Engineer: An arginine stands among leucines and alanines on our target, a bacterial Fido domain-containing protein.

Target: MPEREYLHLDAEAVLAIHVEVLAAHGGTPGLRERGLLESAVAAPQASFGGTPLISDPVEIAAAYLFYLCRNHAFVDGNKRTALAAALVFRRANGLLPDPDLPASKIDDWETLVLEVAASRIDRDETTSRLRTLLRARKRRR

Starting 65-residue minibinder: PILEFELLLLALIKAYREATPEEREEVKREYAEKIREKFGGEFAEYFLSDEGSDFLEFMVRVMSL

Predicted complex (target, then binder):
Amino acid sequence: MPEREYLHLDAEAVLAIHVEVLAAHGGTPGLRERGLLESAVAAPQASFGGTPLISDPVEIAAAYLFYLCRNHAFVDGNKRTALAAALVFRRANGLLPDPDLPASKIDDWETLVLEVAASRIDRDETTSRLRTLLRARKRRR
Amino acid sequence: PILEFELLLLALIKAYREATPEEREEVKREYAEKIREKFGGEFAEYFLSDEGSDFLEFMVRVMSL
Repeated sequence: MPEREYLHLDAEAVLAIHVEVLAAHGGTPGLRERGLLESAVAAPQASFGGTPLISDPVEIAAAYLFYLCRNHAFVDGNKRTALAAALVFRRANGLLPDPDLPASKIDDWETLVLEVAASRIDRDETTSRLRTLLRARKRRR
Repeated sequence: PILEFELLLLALIKAYREATPEEREEVKREYAEKIREKFGGEFAEYFLSDEGSDFLEFMVRVMSL
């Protein structure tokens, strides 16, 4: 049977994330092409006949990260916006570990997004890496 | 217009980032009340907890990478 519907990002939410990314890090503002942004936001939530094309919430988050990063819709802040968007999606749906924010160092998250941006890993590998980062705390040894 | 959880979360992250360490508990409290009103107490209690502070600090770091 179909799973629960997830709360998805729209272009306005991603634009708001981008504003906060630039405020936090700096960089040149600007949206290079709105169609690239719209496409990146549409792909993770795409459905056909009421059936989502991506149903696994880790894979959905990875799709936000991957497409926002690779479509390069903004002048600056694409990598940080993509990563923040994936995390906002997960938090908004109650899908981040509540007592255990990922134990992985921030450097591992940065490495992931840099490799996506450099076209060194595809969407499937992005999903695999994201799943590992999201599960790091569960090893309690 | 109904305030969506995503936009309220982003406003909290922004306020948290802009706040001094001394101001951050009041920022959390203020936004936790807004979250409680719209989305229920379990979401609100998360952001009042130490785990919620860890998440907010992580998001601030993510946005400044």

Analyst: That is target R91, where binder L9, Y46, F47 and F55 gather. Binder helix 1 lies along target A16, I17 and E20, while helix 4 runs from target P99 past L87 to H25. All structures here are computed and all binding outcomes inferred from them, with nothing measured.

Engineer: I'm tempted to drop the binder variant with D54A and F58W. Would I miss a better binder?

Analyst: No, predicted binding declines sharply. In helix 4, F58 nestles against target L87, L101, I106 and W109, while D54 has no steady partner. The variant has no reliable pose. Tryptophan may be too bulky, but neither substitution is tested alone.

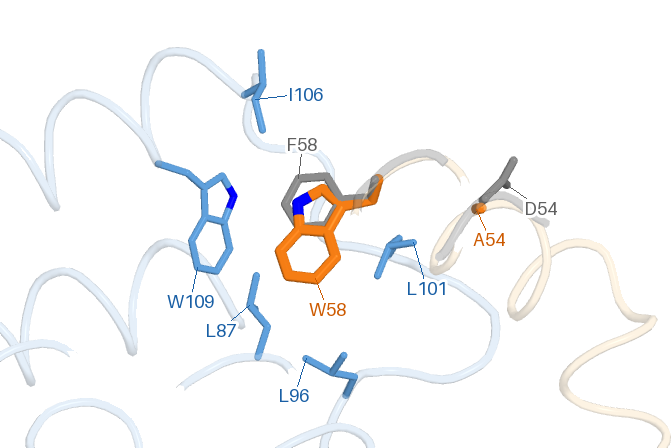
F58W and D54A are overlaid on the parent pose near target L87 and W109, with old side chains gray, new ones orange and target residues blue. Dashes in these pictures mark polar contacts in a single prediction; a bond that most other predictions lack is treated as absent in the text.

Engineer: If the parent sequence, our best so far, acquires V62F and M63T, where would binding move?

Analyst: Far downward, the predictions say. Late in helix 4, V62 meets target L83, A84 and L87, and M63 meets target E20, V21 and A84. The variant cannot be placed confidently, and either substitution could be responsible.

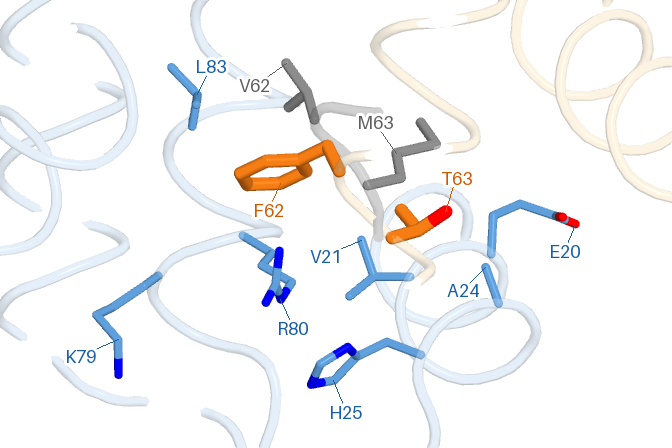
V62F and M63T appear with target E20, V21 and L83.

Engineer: Does M63F alone bring stronger binding?

Analyst: No, predicted binding weakens, and the pose becomes uncertain. A rigid ring may fit poorly where flexible methionine lies between target V21 and A84.

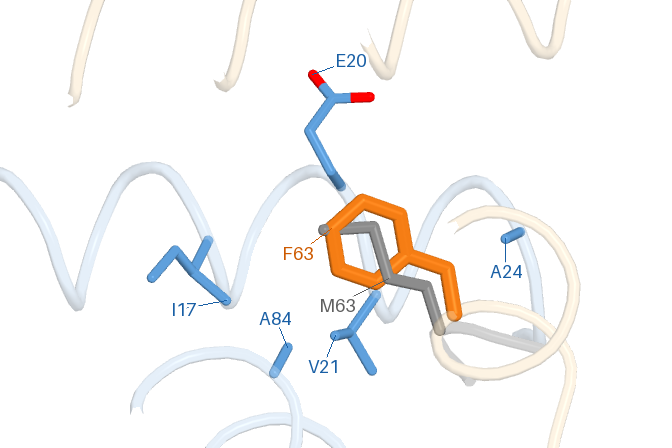
M63F is shown with target E20, V21 and A84.

Engineer: In which direction does F55E push binding?

Analyst: Steeply downward, as modelled. F55, in helix 4, rests against target R91, L96 and L101, and glutamate yields no dependable pose. Even beside arginine, a negative charge seems a poor replacement for a ring covering leucines.

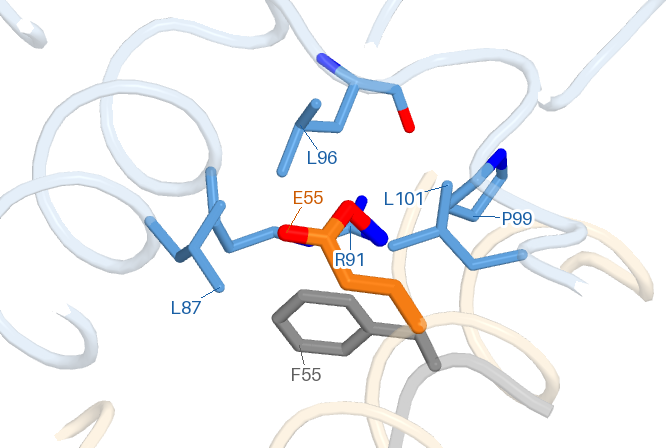
F55E is shown with target R91, L96 and L101.

Engineer: Tell me whether the F5Y variant gains or loses affinity.

Analyst: It gains predicted affinity, so F5Y joins the parent sequence. Either ring at this helix 1 position touches target A92, so the contacts don't explain the gain.

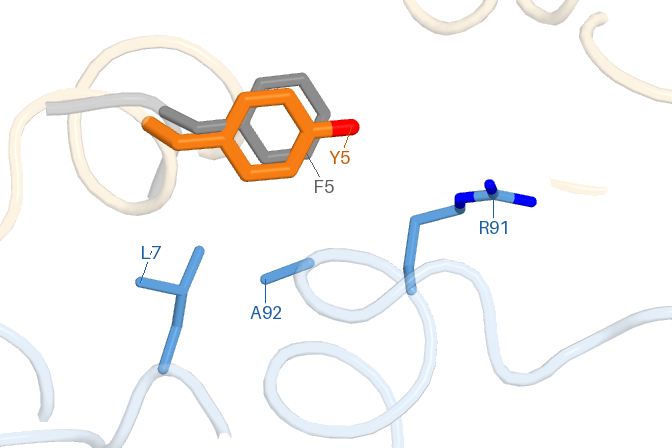
F5Y appears with target L7, R91 and A92.

Engineer: Would dropping M63V mean missing a better binder?

Analyst: No, computed binding declines. Valine keeps target V21 and picks up A24, but loses E20 and A84, perhaps for lack of methionine's reach.

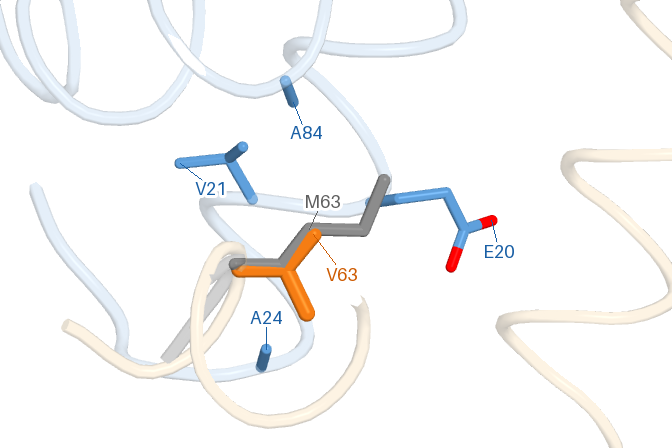
M63V is drawn with target E20, V21, A24 and A84.

Engineer: Suppose the parent sequence acquires F58L and R61A. Which way would binding move?

Analyst: Upward, by prediction, and both are carried forward. In helix 4, L58 holds target L87 and W109 but gives up L101 and I106, while A61 touches target I106 as arginine does. Binder V62 loses target L87. Smaller side chains may seat the helix more comfortably, though neither substitution can take sole credit.

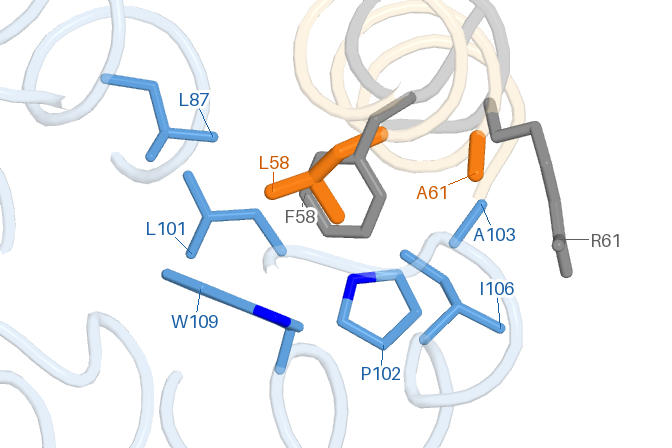
F58L and R61A appear with target L87, I106 and W109.

Engineer: Does F55L strengthen binding over the parent sequence?

Analyst: No, predicted binding weakens greatly. F55 now lies against target L87, R91 and L96, and leucine leaves the pose unresolved. Hydrophobicity alone appears insufficient, so the flat ring probably matters.

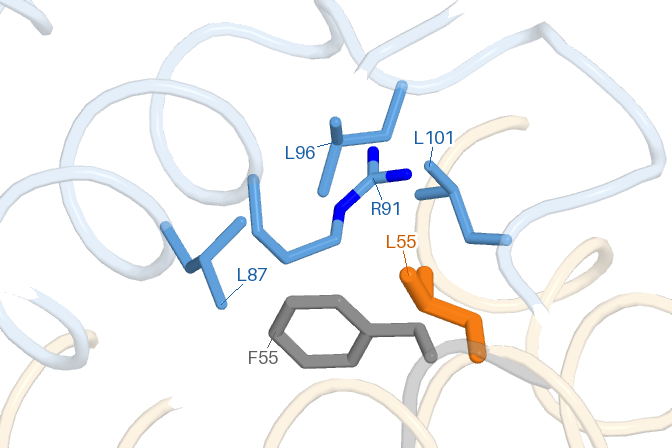
F55L is overlaid on the parent pose beside target L87, R91 and L96.

Engineer: Which way does F55D push binding?

Analyst: Far downward in the predictions. Aspartate forms a salt bridge with target R91 but abandons the ring's packing. Other contacts shift too, with binder M59 trading target A84 for R91. Charge pairing apparently cannot repay the lost nonpolar contact.

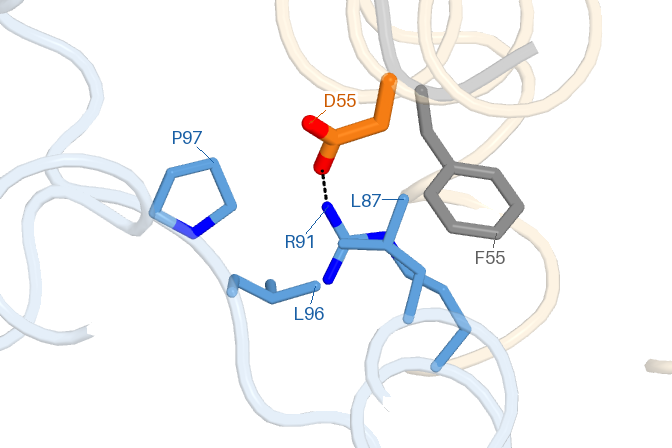
F55D is shown with target L87, R91 and L96.

Engineer: Does the V62Y variant gain or lose affinity?

Analyst: It loses a great deal of predicted affinity. Valine sits against target L83 and A84, whereas tyrosine gives no trustworthy pose. Crowding against that target helix is plausible, and would also fit the variant containing V62F.

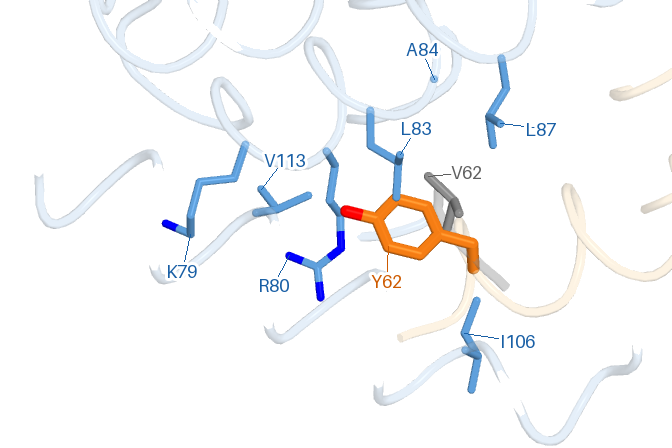
V62Y appears with target R80, L83 and A84.

Engineer: I'm tempted to drop E6V. Would I miss a better binder?

Analyst: Yes, it is predicted to bind far better, and it enters the parent sequence. In helix 1, E6 touches target L9 and sits near the like charge of target D10. Valine instead meets target A13 and I17, and binder I2 reaches target L9. Relieving repulsion and adding nonpolar contact probably both help, although binder L9 loses target R91 and binder M63 loses target A84.

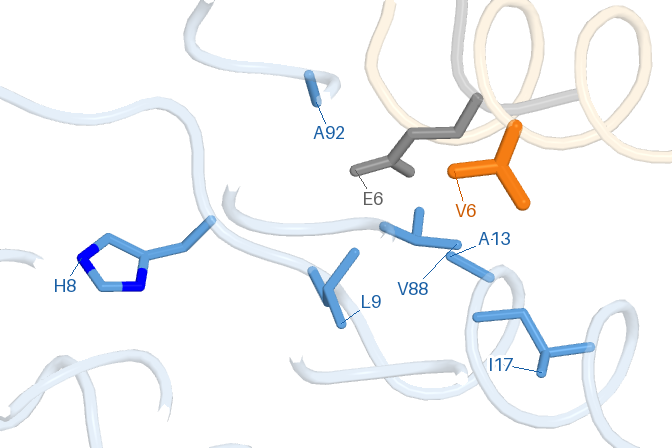
E6V is drawn with target L9, A13 and I17.

Engineer: If the parent sequence acquires K14R, where would binding move?

Analyst: Probably nowhere, as the prediction stays flat. In helix 1, lysine's contact with target E20 becomes a salt bridge, while binder Y46 loses a hydrogen bond to the target L96 backbone. K14 stays.

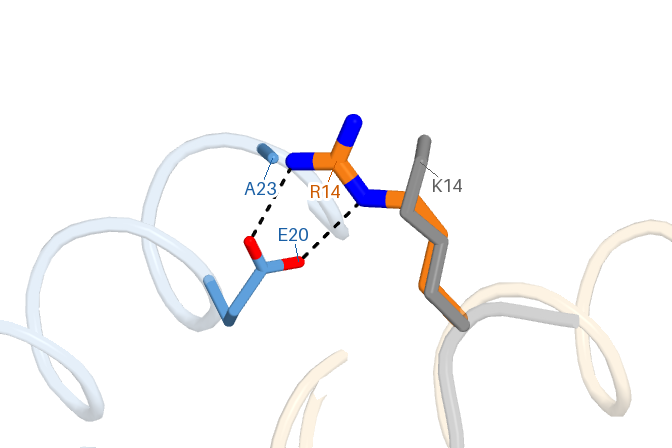
K14R appears with target E20 and A23.

Engineer: Does D54R bring stronger binding?

Analyst: No, predicted binding matches the parent sequence, which is retained. Aspartate only grazes target P99 and L101, while arginine rests on P99 and hydrogen bonds to its backbone. Ordering a long, charged side chain may cost what that bond earns.

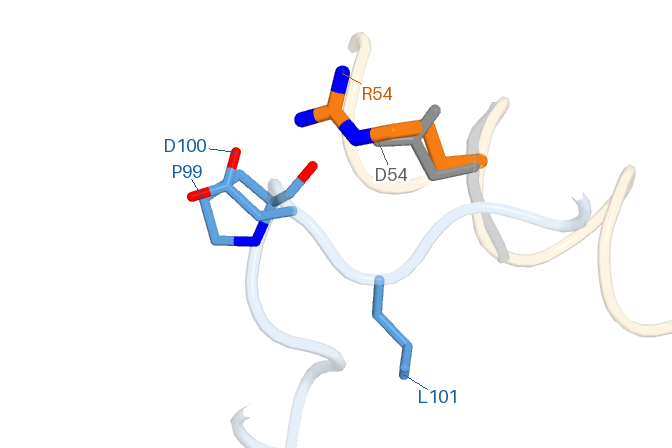
D54R is shown with target P99, D100 and L101.

Engineer: In which direction does V62N push binding?

Analyst: Downward, as computed. Asparagine keeps target L83, loses A84 and hydrogen bonds to the R80 backbone, while binder L65 gains a backbone hydrogen bond to target H25. These bonds may not cover the cost of burying a polar amide.

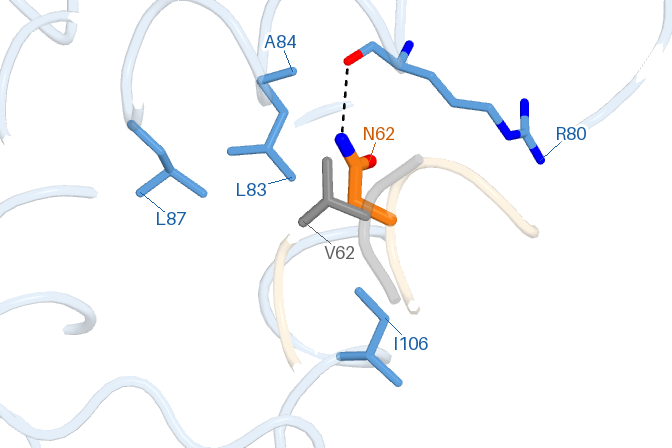
V62N appears with target R80, L83 and A84.

Engineer: Tell me whether S64A gains or loses affinity.

Analyst: Neither, predicted affinity is about the same, so S64 stays. This last residue of helix 4 bonds to target H25 through its backbone, which alanine preserves. Binder Y46 loses its bond to target L96 without evident cost.

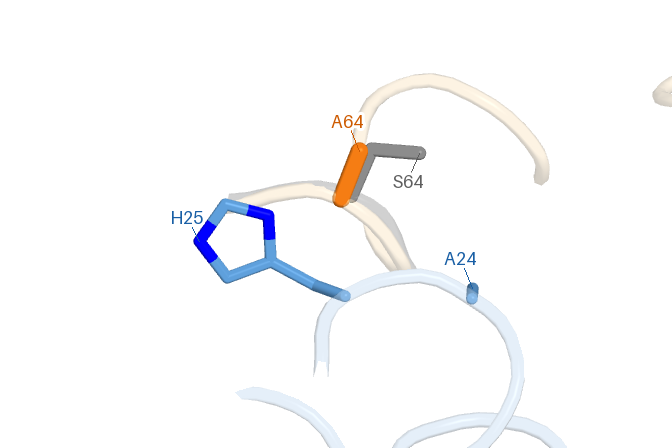
S64A is drawn with target A24 and H25.

Engineer: Would leaving out S64Q mean missing a better binder?

Analyst: No, it is expected to bind about the same. Glutamine adds contact with target A24 and keeps the backbone bond to H25, again suggesting that this side chain matters little.

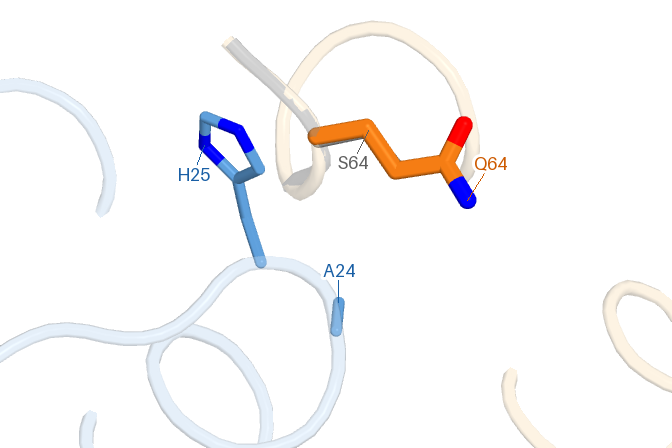
S64Q is drawn with target A24 and H25.

Engineer: Suppose the parent sequence acquires F43L and F55H. Where would binding go?

Analyst: Downward, by prediction. Position 43, in helix 3, only brushes target R91 and A92 either way. H55 hydrogen bonds to target R91 and the L87 backbone, but loses phenylalanine's contact with L96. A smaller, polar ring is the likelier cause, though F43L cannot be excluded.

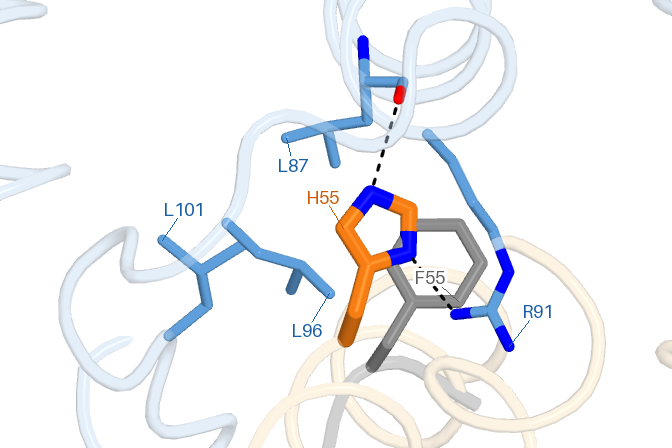
F55H appears with target L87, R91 and L96.

Engineer: Does E57L strengthen binding?

Analyst: No, modelled binding is level with the parent sequence. Both side chains at this helix 4 position merely skim target A103, so leucine probably has little to cover.

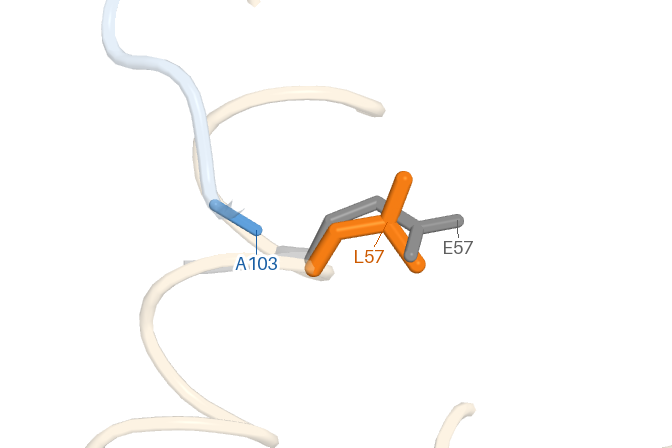
E57L is shown with target A103.

Engineer: Which way do K14R and D54R together push binding?

Analyst: Nowhere, predicted binding stays put. The salt bridge to target E20 and the bond to the target P99 backbone both form, with no more effect together than apart. Neither substitution is kept.

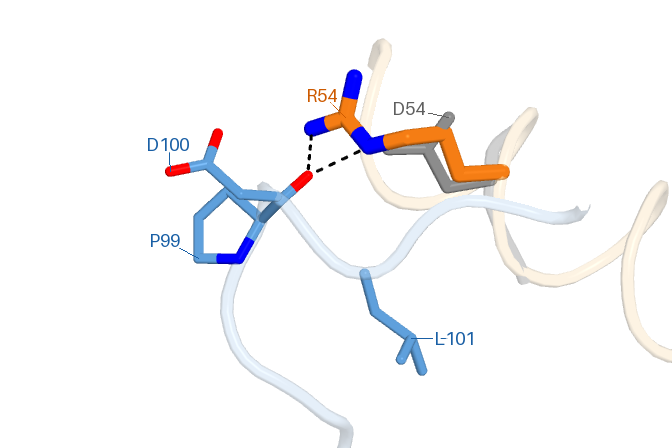
D54R appears with target P99, D100 and L101.

Engineer: Which design ranks best overall?

Analyst: The one carrying F5Y, E6V, F58L and R61A. It has a confidently modelled interface and is predicted to bind far better than the start.

Final sequence: PILEYVLLLLALIKAYREATPEEREEVKREYAEKIREKFGGEFAEYFLSDEGSDFLELMVAVMSL

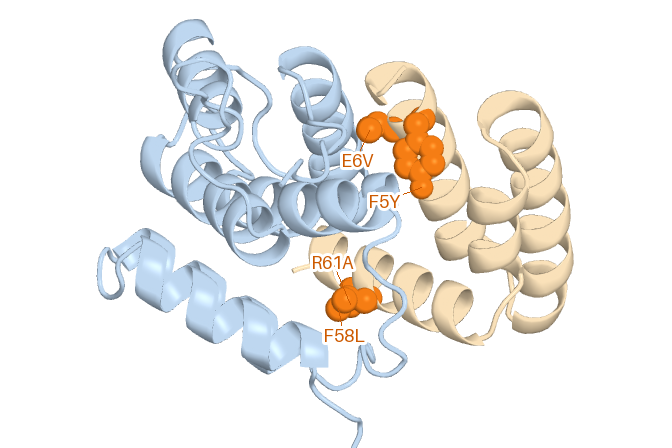
The final complex shows the target in pale blue, the binder in pale orange and the side chains changed from the start as orange spheres.

Engineer: What does this target want from a binder?

Analyst: The predictions favor closely fitted nonpolar packing from helices 1 and 4. They prefer phenylalanine at binder position 55, against target L87, R91 and L96, with binder Y46 and F47 also covering R91. They favor compact valine at 62, flexible methionine at 63, and leucine at 58 paired with alanine at 61. In helix 1, they favor tyrosine at 5 and valine at 6, facing target A13 and I17.

They disfavor an acid near target D10, charged or aliphatic replacements at 55, bulky or polar residues at 62, and a ring or short branch at 63. Extra polar bonds at 14 and 54 bring no predicted gain, and at 55 and 62 such bonds appear not to make up for lost packing.